# Fitting a minibinder to a phage portal protein

A tryptophan on one of the target's helices marks this site, surrounded by a mix of hydrophobic and charged side chains. The target is a phage portal protein from Paenibacillus, possibly just one domain of it, and the binder has 63 residues.

Target sequence: MAATATKSMDLFMKGKAKQVVLEEVVVSKRYVDEEGNPIPFTLKAVDTKRIEELQDECTVPQFKKGKKIGEEIDWKRFACRLAVETTVYPNFRDQELLNSYGIVDPCELVKEILNVGGEYAELIQAVQRVNGFDTDFEELVDEAKN

Starting binder: MSDDFNARKLYELIAKKFEHKPGAYKVLKNAKKYLEEAIKNGASKDELKNALSDLYMLLAFMP

Modelled complex:
């Protein structure tokens, strides 16, 4: 009769996982502190269940002659929604910040704050990295240069 | 400068990278339609890069 050594589950118990590390990234050099240093964005990985919810929330039914023929993911809105959720600082849902720009939608706020070429794409790449997604986009951009 | 890439070529590279994923076909089809309309309407290279970056993010997330 084989002796069975049962591994303890203690190391996987709730609270045992190392904390998700916050990542600071300078997305834009136009926002500086009192000493003139660029203020980094603070990013934190979003759990997988929430990302799936965001994808579902960005899925739009398609109609032809009034009849539903399928569904389509609004990929631009999904990317922006995930960027808002991933960014702890600045908080794009902060009401005073939104009011300062006269903007209601946090996705619009993100793009307005990062409205100089490449800044928004830099945030998107950082969001991908923090959430553990493939981050080869800039390599493909380089390959696509004329 | 940093925005001298060919947008259609970038789309094709993204499509090739992710075409194996289930569900990617519908996303890529929608994105191609958007890209061609945006180019026709004179979208800037920054606008095209931002849109393709968003597309890449969704495709990278998909199982």
């Amino acid at each position: 009769m084989a002796a069975t050594a049962t591994k303890s589950m203690d190391l996987f118990m709730k609270g045992k996982a190392k904390q998700v590390v916050l990542e600071e990234v300078v997305v834009s050099k136009r926002y500086v502190d009192e000493e003139g240093n660029p203020i980094p964005f603070t990013l934190k990985a979003v759990d997988t269940k929430r990302i799936e919810e965001l994808q579902d929330e960005c899925t739009v039914p398609q109609f032809k002659k009034g009849k539903k023929i399928g569904e389509e993911i609004d990929w631009k809105r999904f990317a922006c929604r995930l960027a808002v959720e991933t960014t702890v600082y600045p908080n794009f849902r902060d009401q005073e910040l939104l009011n300062s720009y006269g903007i209601v939608d946090p996705c619009e706020l993100v793009k307005e704050i990062l409205n100089v070429g490449g800044e928004y794409a830099e945030l998107i790449q950082a969001v991908q990295r923090v959430n553990g997604f493939d981050t080869d986009f800039e390599e493909l951009v380089d390959e696509a240069k004329n | 400068m940093s925005d001298d890439f060919n947008a259609r070529k970038l789309y094709e590279l993204i499509a090739k990278k992710f075409e194996h994923k289930p569900g990617a076909y519908k996303v890529l089809k929608n994105a191609k339609k958007y890209l061609e309309e945006a180019i026709k309407n004179g979208a800037s290279k920054d606008e095209l890069k931002n849109a393709l970056s968003d597309l890449y993010m969704l495709l990278a997330f998909m199982p």

All structures and outcomes here are computed predictions of binding, not measurements.

At the start, the binder's first helix lies against target Phe137, Leu140 and Ala144. Its second meets the tryptophan, Trp75, and its third touches both Trp75 and Phe137. Each variant mutates the best design so far and is compared with it.

## Variant 1

Problem: Binder Lys9 hydrogen-bonds to target Glu143's backbone and touches Ala144, while binder Asp46 and Leu55 meet target Gly117 and Trp75. Does mutating lysine 9 to methionine, aspartate 46 to alanine and leucine 55 to threonine improve recognition?

Solution: No, predicted recognition worsens greatly. Met9 keeps only target Ala144, and the other two lose steady contact. Any of these losses could contribute.

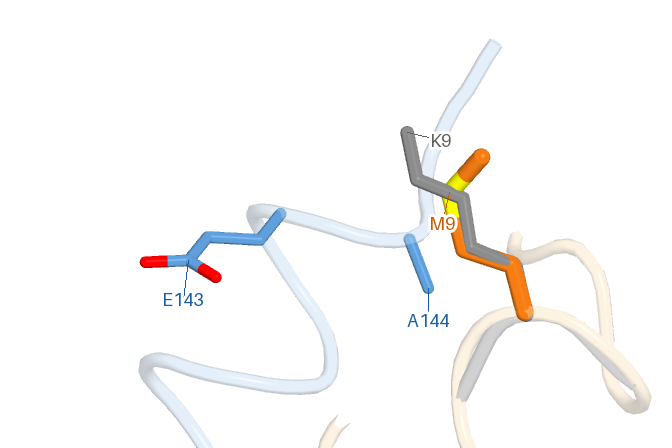
Lysine 9 to methionine near target Glu143 and Ala144, with the old binder overlaid on the new pose (old side chain gray, new orange, target blue). The close-ups each come from a single predicted structure, whose polar contacts are dashed; the text follows the consensus of the predictions, so the two can differ.

## Variant 2

Problem: Binder Val27, in the second helix, grazes target Trp75. Does valine 27 to isoleucine damage the interface?

Solution: Yes, binding likely suffers. Ile27 brushes target Ile73 instead, and binder Phe61 loses target Glu52. These small shifts offer no clear explanation.

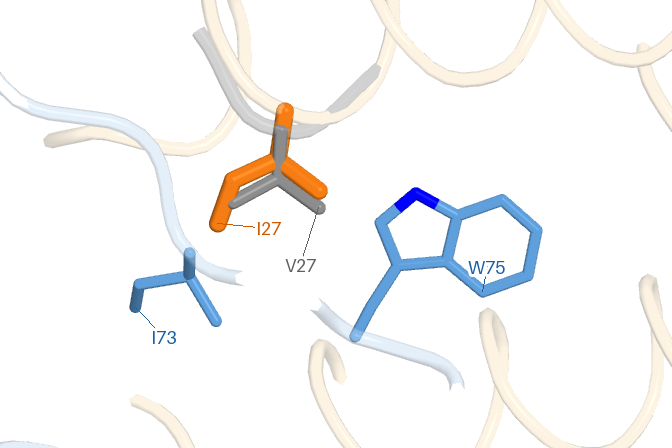
Valine 27 to isoleucine, with target Ile73 and Trp75.

## Variant 3

Problem: Binder Leu58, in the third helix, nestles against target Ile73, Trp75 and Phe78. Does leucine 58 to methionine leave binding better or worse?

Solution: Worse, by prediction. Met58 only skims target Trp75, and second-helix contacts disappear too. Branched leucine probably fills this hydrophobic patch better than flexible methionine.

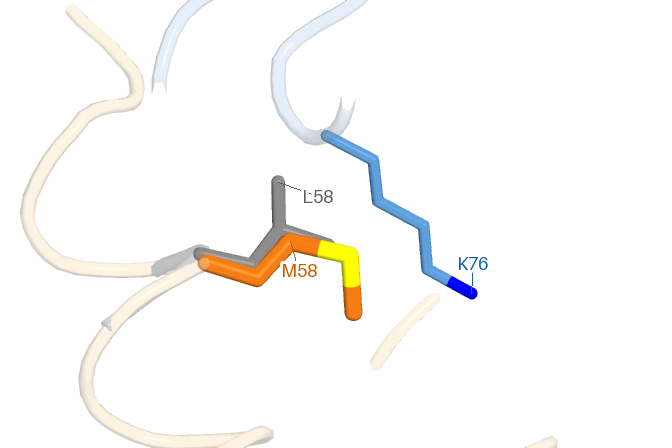
Leucine 58 to methionine near target Lys76, with the old binder overlaid on the new pose.

## Variant 4

Problem: Binder Phe5 and Leu10 share target Val141 and Ala144, while binder Asp54 hydrogen-bonds to target Tyr120. What do phenylalanine 5 to tryptophan, leucine 10 to tyrosine and aspartate 54 to tyrosine do to binding?

Solution: They sharply weaken predicted binding, and no reliable complex emerges. The larger side chains may crowd the interface, but their effects cannot be separated.

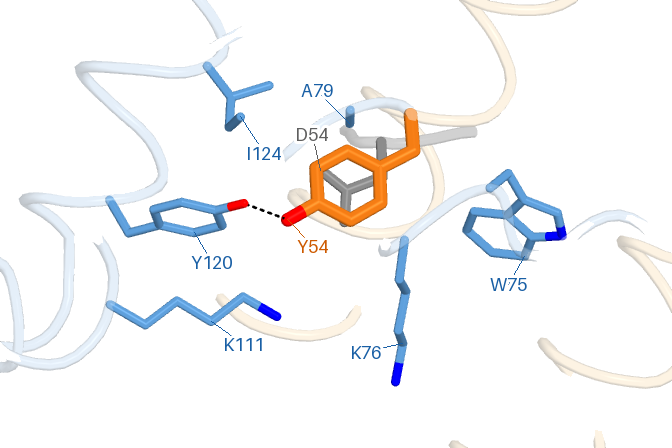
Aspartate 54 to tyrosine, with target Trp75, Lys76, Tyr120 and neighbors.

## Variant 5

Problem: Binder Asp4 meets target Lys145 and Asn146, and binder Leu52 and Ser53 touch target Phe137. Do aspartate 4 to glycine, leucine 52 to aspartate and serine 53 to aspartate improve recognition?

Solution: No, modelled recognition is far poorer, with no trustworthy placement. Burying charges against a phenyl ring is plausibly costly, though the glycine may also matter.

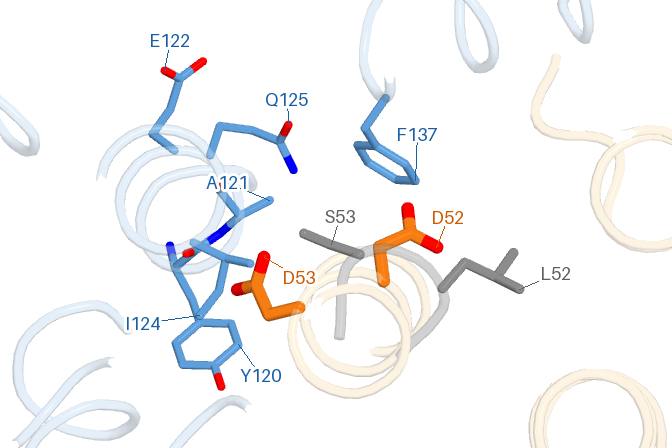
Leucine 52 and serine 53 to aspartate, overlaid on the earlier pose near target Ile124 and Phe137.

## Variant 6

Problem: Binder Ser53, in the third helix, touches only target Phe137. Does serine 53 to alanine harm the interface?

Solution: No, it likely benefits binding, and it is carried forward. Ala53 contacts target Ala121 and Ile124 as well as Phe137. A methyl group probably suits this nonpolar space better than a hydroxyl, and alanine also favors helices.

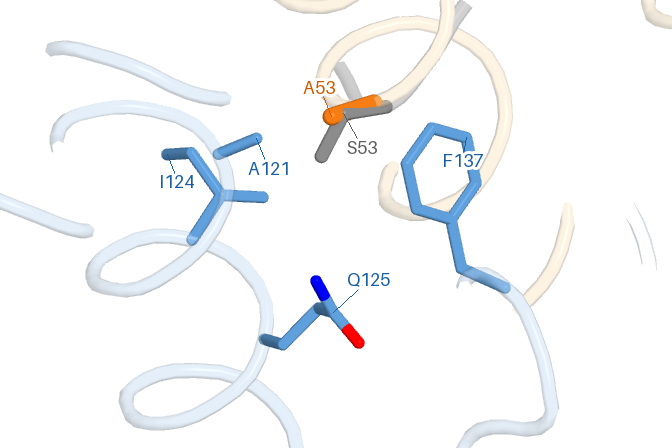
Serine 53 to alanine, with target Ala121, Ile124, Gln125 and Phe137.

## Variant 7

Problem: Binder Asp54 sits against target Trp75, Lys76 and Ala79 and hydrogen-bonds to Tyr120. Is binding better or worse with aspartate 54 to glutamine?

Solution: Worse, in the model. Gln54 gains target Ile124 but loses Lys76 and Tyr120. A neutral amide seems a poorer partner for them than a carboxylate.

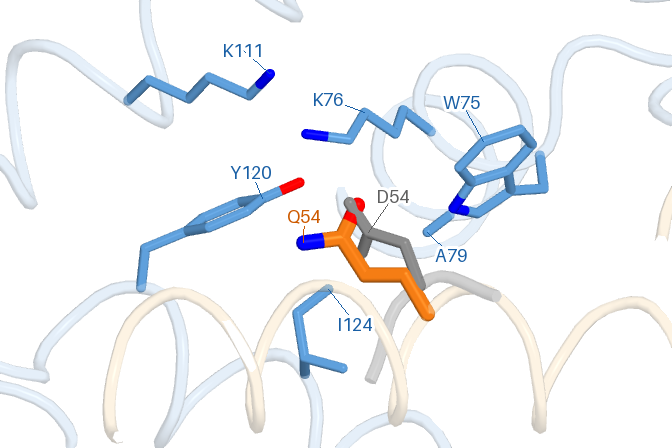
Aspartate 54 to glutamine, with target Trp75, Lys76, Tyr120 and Ile124.

## Variant 8

Problem: Binder Asn6, in the opening loop, shares a backbone hydrogen bond with target Ala144. What does asparagine 6 to aspartate do?

Solution: It greatly weakens predicted binding. The backbone bond survives, yet binder Ala31 and Tyr34 lose target Trp75. The local contacts do not explain this.

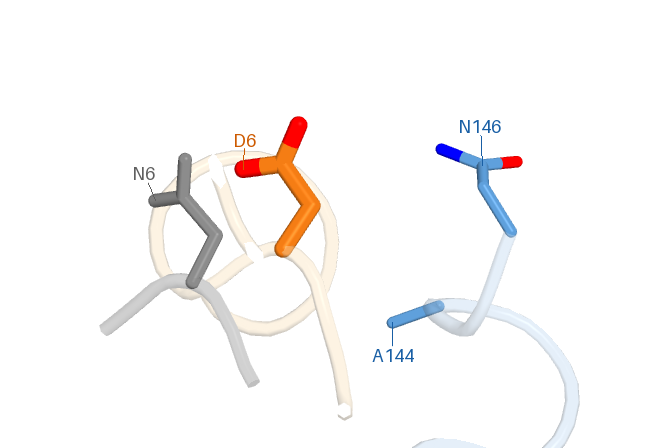
Asparagine 6 to aspartate, with target Ala144 and Asn146.

## Variant 9

Problem: Binder Asp4 grazes target Lys145, binder Asp46 hydrogen-bonds to target Gly117's backbone, and binder Ala60 brushes target Gln128 and Phe133. Do aspartate 4 to tyrosine, aspartate 46 to glutamate and alanine 60 to valine improve recognition?

Solution: No, computed recognition falls steeply. Val60 settles against target Phe133 and Asp134, but Tyr4 remains peripheral and Glu46 loses its hold. Second-helix contacts with target Trp75 also drop away. No single mutation can be blamed.

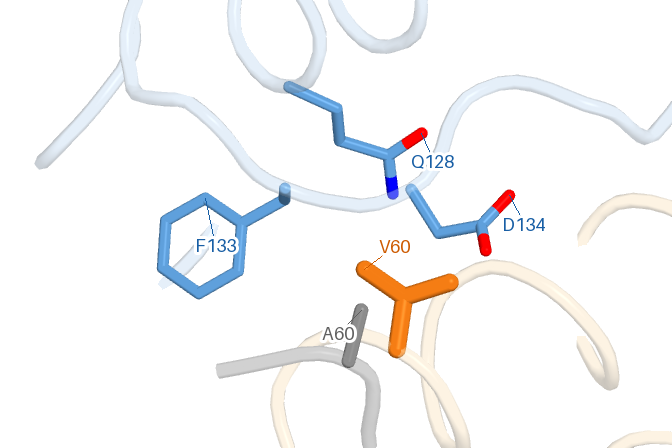
Alanine 60 to valine, with target Gln128, Phe133 and Asp134.

## Variant 10

Problem: Binder Met1 makes no lasting target contact. Does methionine 1 to histidine damage the interface?

Solution: Yes, binding likely suffers badly. His1 merely grazes target Lys145, which leaves so large a drop unexplained.

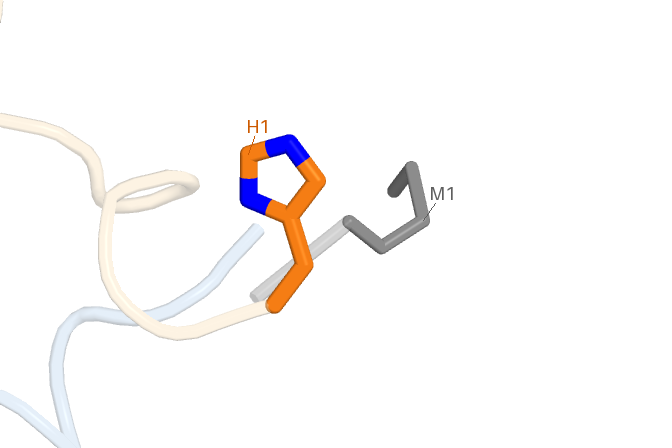
Methionine 1 to histidine, with the old binder overlaid on the new pose and no target residue close enough to draw.

## Variant 11

Problem: Binder Asp54 touches target Trp75, Lys76 and Ala79 and hydrogen-bonds to Tyr120. Does aspartate 54 to glutamate leave binding better or worse?

Solution: Better, by prediction, and the mutation is kept. Glu54 retains those contacts and adds salt bridges to target Lys76 and Lys111. The extra methylene probably brings the charge within reach of both. Glutamine offers that length without the charge.

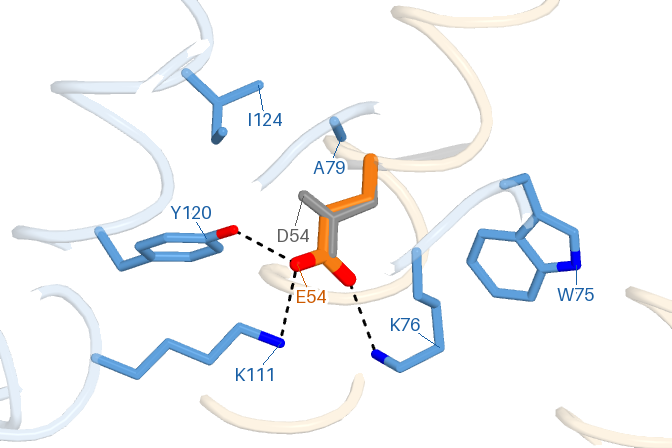
Aspartate 54 to glutamate, with target Trp75, Lys76, Lys111 and Tyr120.

## Variant 12

Problem: Binder Lys9 contacts target Glu143 and Ala144, binder Tyr34 leans on target Trp75 and Lys76, and binder Ala60 skims target Phe133 and Asp134. What do lysine 9 to methionine, tyrosine 34 to isoleucine and alanine 60 to asparagine do?

Solution: They strengthen predicted binding, and all are carried forward. Met9 keeps target Ala144, and Ile34 keeps Trp75. Asn60 touches target Phe133 and hydrogen-bonds to Gln128 and Asp134's backbone. Those bonds may help, but the credit belongs to the set.

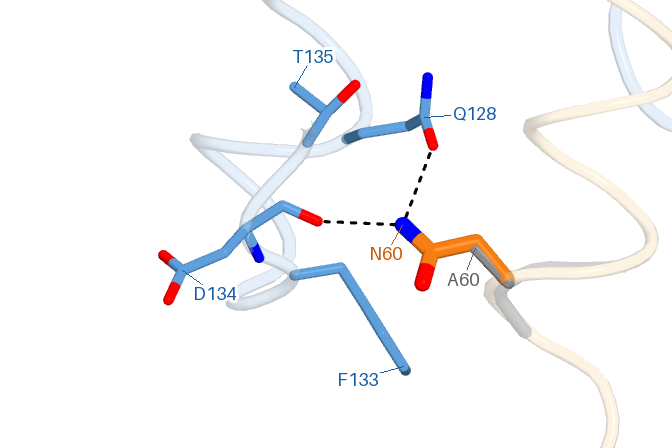
Alanine 60 to asparagine, with target Gln128, Phe133, Asp134 and Thr135.

## Variant 13

Problem: Binder Ala53 fits against target Ala121, Ile124 and Phe137. Does alanine 53 to phenylalanine improve recognition?

Solution: No, predicted recognition worsens greatly. Phe53 adds target Gln125, but binder Ile14 loses target Phe137, and second-helix hydrogen bonds to target Glu71 and Glu72 break. The ring probably wedges the partners apart.

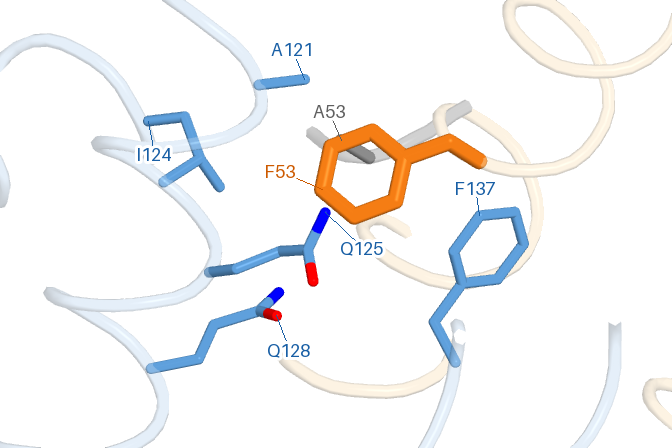
Alanine 53 to phenylalanine, with target Ala121, Ile124, Gln125 and Phe137.

## Variant 14

Problem: Binder Leu10, in the first helix, rests on target Phe137, Leu140 and Val141. Does leucine 10 to glutamine harm the interface?

Solution: Yes, binding likely suffers severely, and the model finds no dependable arrangement. This hydrophobic cluster presumably leaves an amide without hydrogen-bond partners.

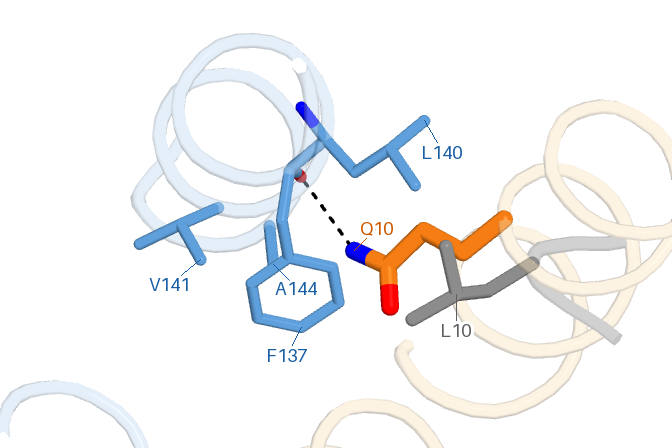
Leucine 10 to glutamine, with target Phe137, Leu140, Val141 and Ala144.

## Variant 15

Problem: Binder Glu54 forms salt bridges with target Lys76 and Lys111. Is binding better or worse with glutamate 54 to asparagine?

Solution: Far worse, by prediction. Asn54 holds no steady contact, and several second-helix contacts vanish. Shorter and neutral, it apparently lacks both the reach and the charge.

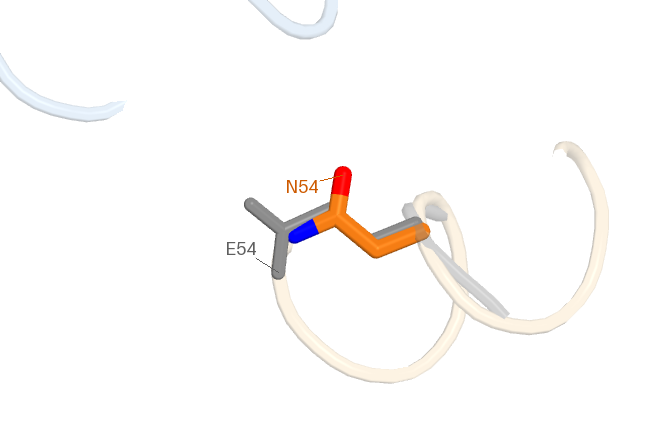
Glutamate 54 to asparagine, with the old binder overlaid on the new pose and no target residue close enough to draw.

## Variant 16

Problem: Binder Glu54 also hydrogen-bonds to target Tyr120 and touches Trp75 and Ala79. What does glutamate 54 to tyrosine do?

Solution: It sharply weakens modelled binding. Tyr54 touches only target Lys76 and Tyr120, without the salt bridges or hydrogen bond. Ring contact seems a poor substitute for charge pairing.

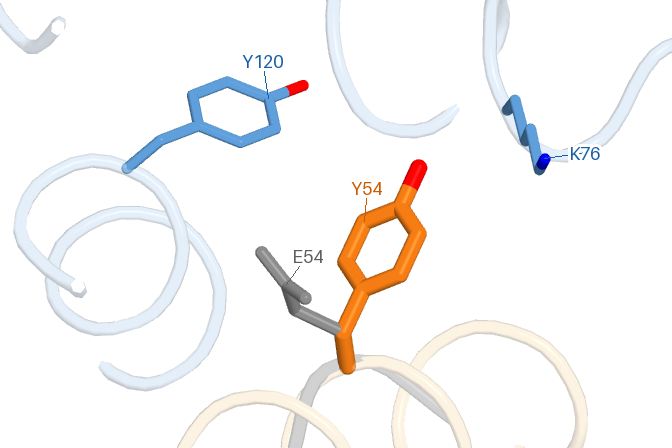
Glutamate 54 to tyrosine near target Lys76 and Tyr120, with the old binder overlaid on the new pose.

## Variant 17

Problem: Binder Glu54 links target Lys76, Lys111 and Tyr120. Does glutamate 54 to tryptophan improve recognition?

Solution: No, predicted recognition is much poorer. Trp54 lies against target Ala79, Tyr120 and Ile124 but engages neither lysine. Every neutral replacement has fared worse, suggesting that negative charge matters here.

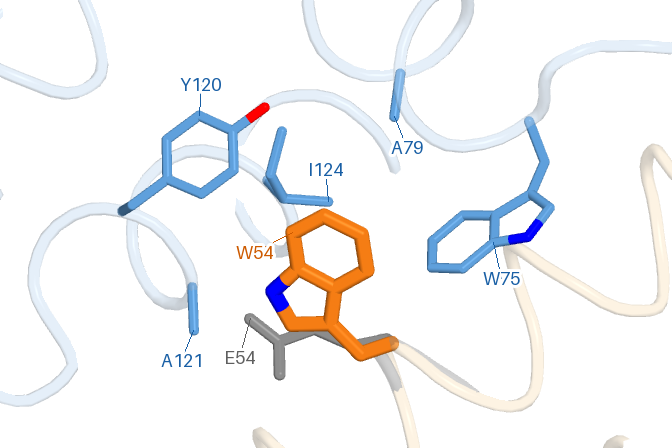
Glutamate 54 to tryptophan near target Ala79, Tyr120 and Ile124, with the old binder overlaid on the new pose.

## Variant 18

Problem: Binder Ala51, in the third helix, grazes target Trp75 and Lys76. Does alanine 51 to glutamate damage the interface?

Solution: No, binding likely holds about level, and the best design so far stands. Glu51 forms a salt bridge with target Lys76 while binder Glu54 loses its own, so the trade probably cancels out.

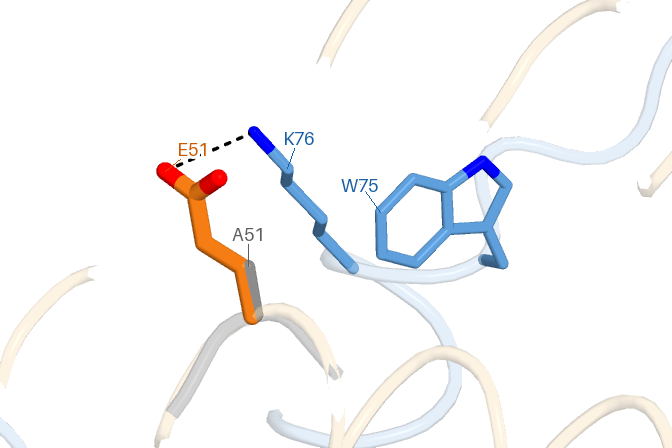
Alanine 51 to glutamate, with target Trp75 and Lys76.

## Variant 19

Problem: Binder Asn30 hydrogen-bonds to target Glu72 and Trp75, and binder Asp46 to target Gly117's backbone. Binder Phe61 fills a pocket including target Ile51, Phe78, Leu82 and Phe133. Do asparagine 30 to glutamate, aspartate 46 to arginine and phenylalanine 61 to isoleucine leave binding better or worse?

Solution: Worse, in the model. Glu30 puts like charge beside target Glu72, Arg46 lacks the hydrogen bond, and Ile61 reaches only target Phe78 and Phe133. Each could contribute.

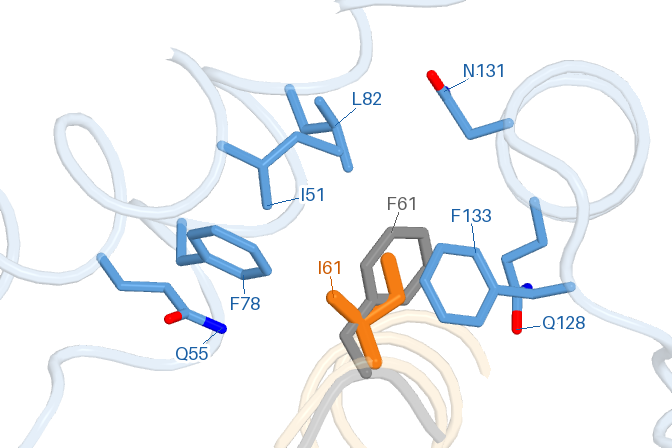
Phenylalanine 61 to isoleucine, with target Ile51, Phe78, Leu82, Phe133 and neighbors.

## What this target wants from a binder

The best design overall is variant 12, carrying Met9, Ile34, Ala53, Glu54 and Asn60. It is predicted to bind far better than the start, with a confidently modelled interface.

Final binder: MSDDFNARMLYELIAKKFEHKPGAYKVLKNAKKILEEAIKNGASKDELKNALAELYMLLNFMP

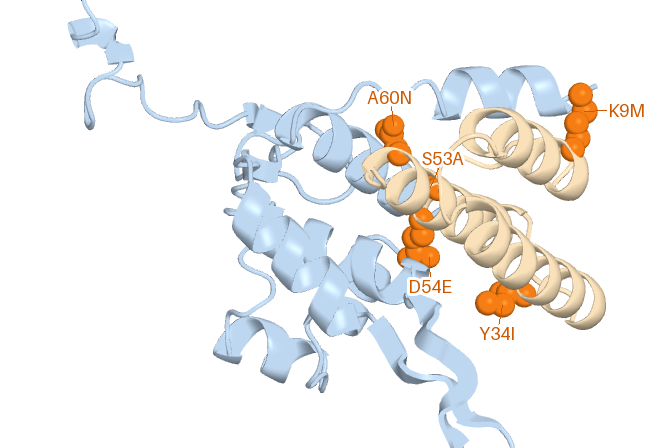
The final complex, with the target pale blue, the binder pale orange and side chains that differ from the start as orange spheres.

The predictions favor leucine at binder position 10, against target Phe137, Leu140 and Val141, and at 58, against target Ile73, Trp75 and Phe78. Position 53 does best with a small nonpolar side chain, alanine. Position 54 does best with glutamate, which reaches target Lys76, Lys111 and Tyr120.

Evidence from combined mutations is less certain, but it is consistent with phenylalanine at binder position 61 and hydrogen-bonding groups at 30, 46 and 60. Binder Tyr56 and Met57 make broad contacts but remain untested.

The predictions argue against a polar side chain at binder position 10, bulk at 53, neutral residues at 54 and methionine at 58. A second acid competing for target Lys76 brings no predicted gain. Even modest mutations at binder positions 1, 6 and 27 lower predicted binding, so sparse contact does not make a position safe to change.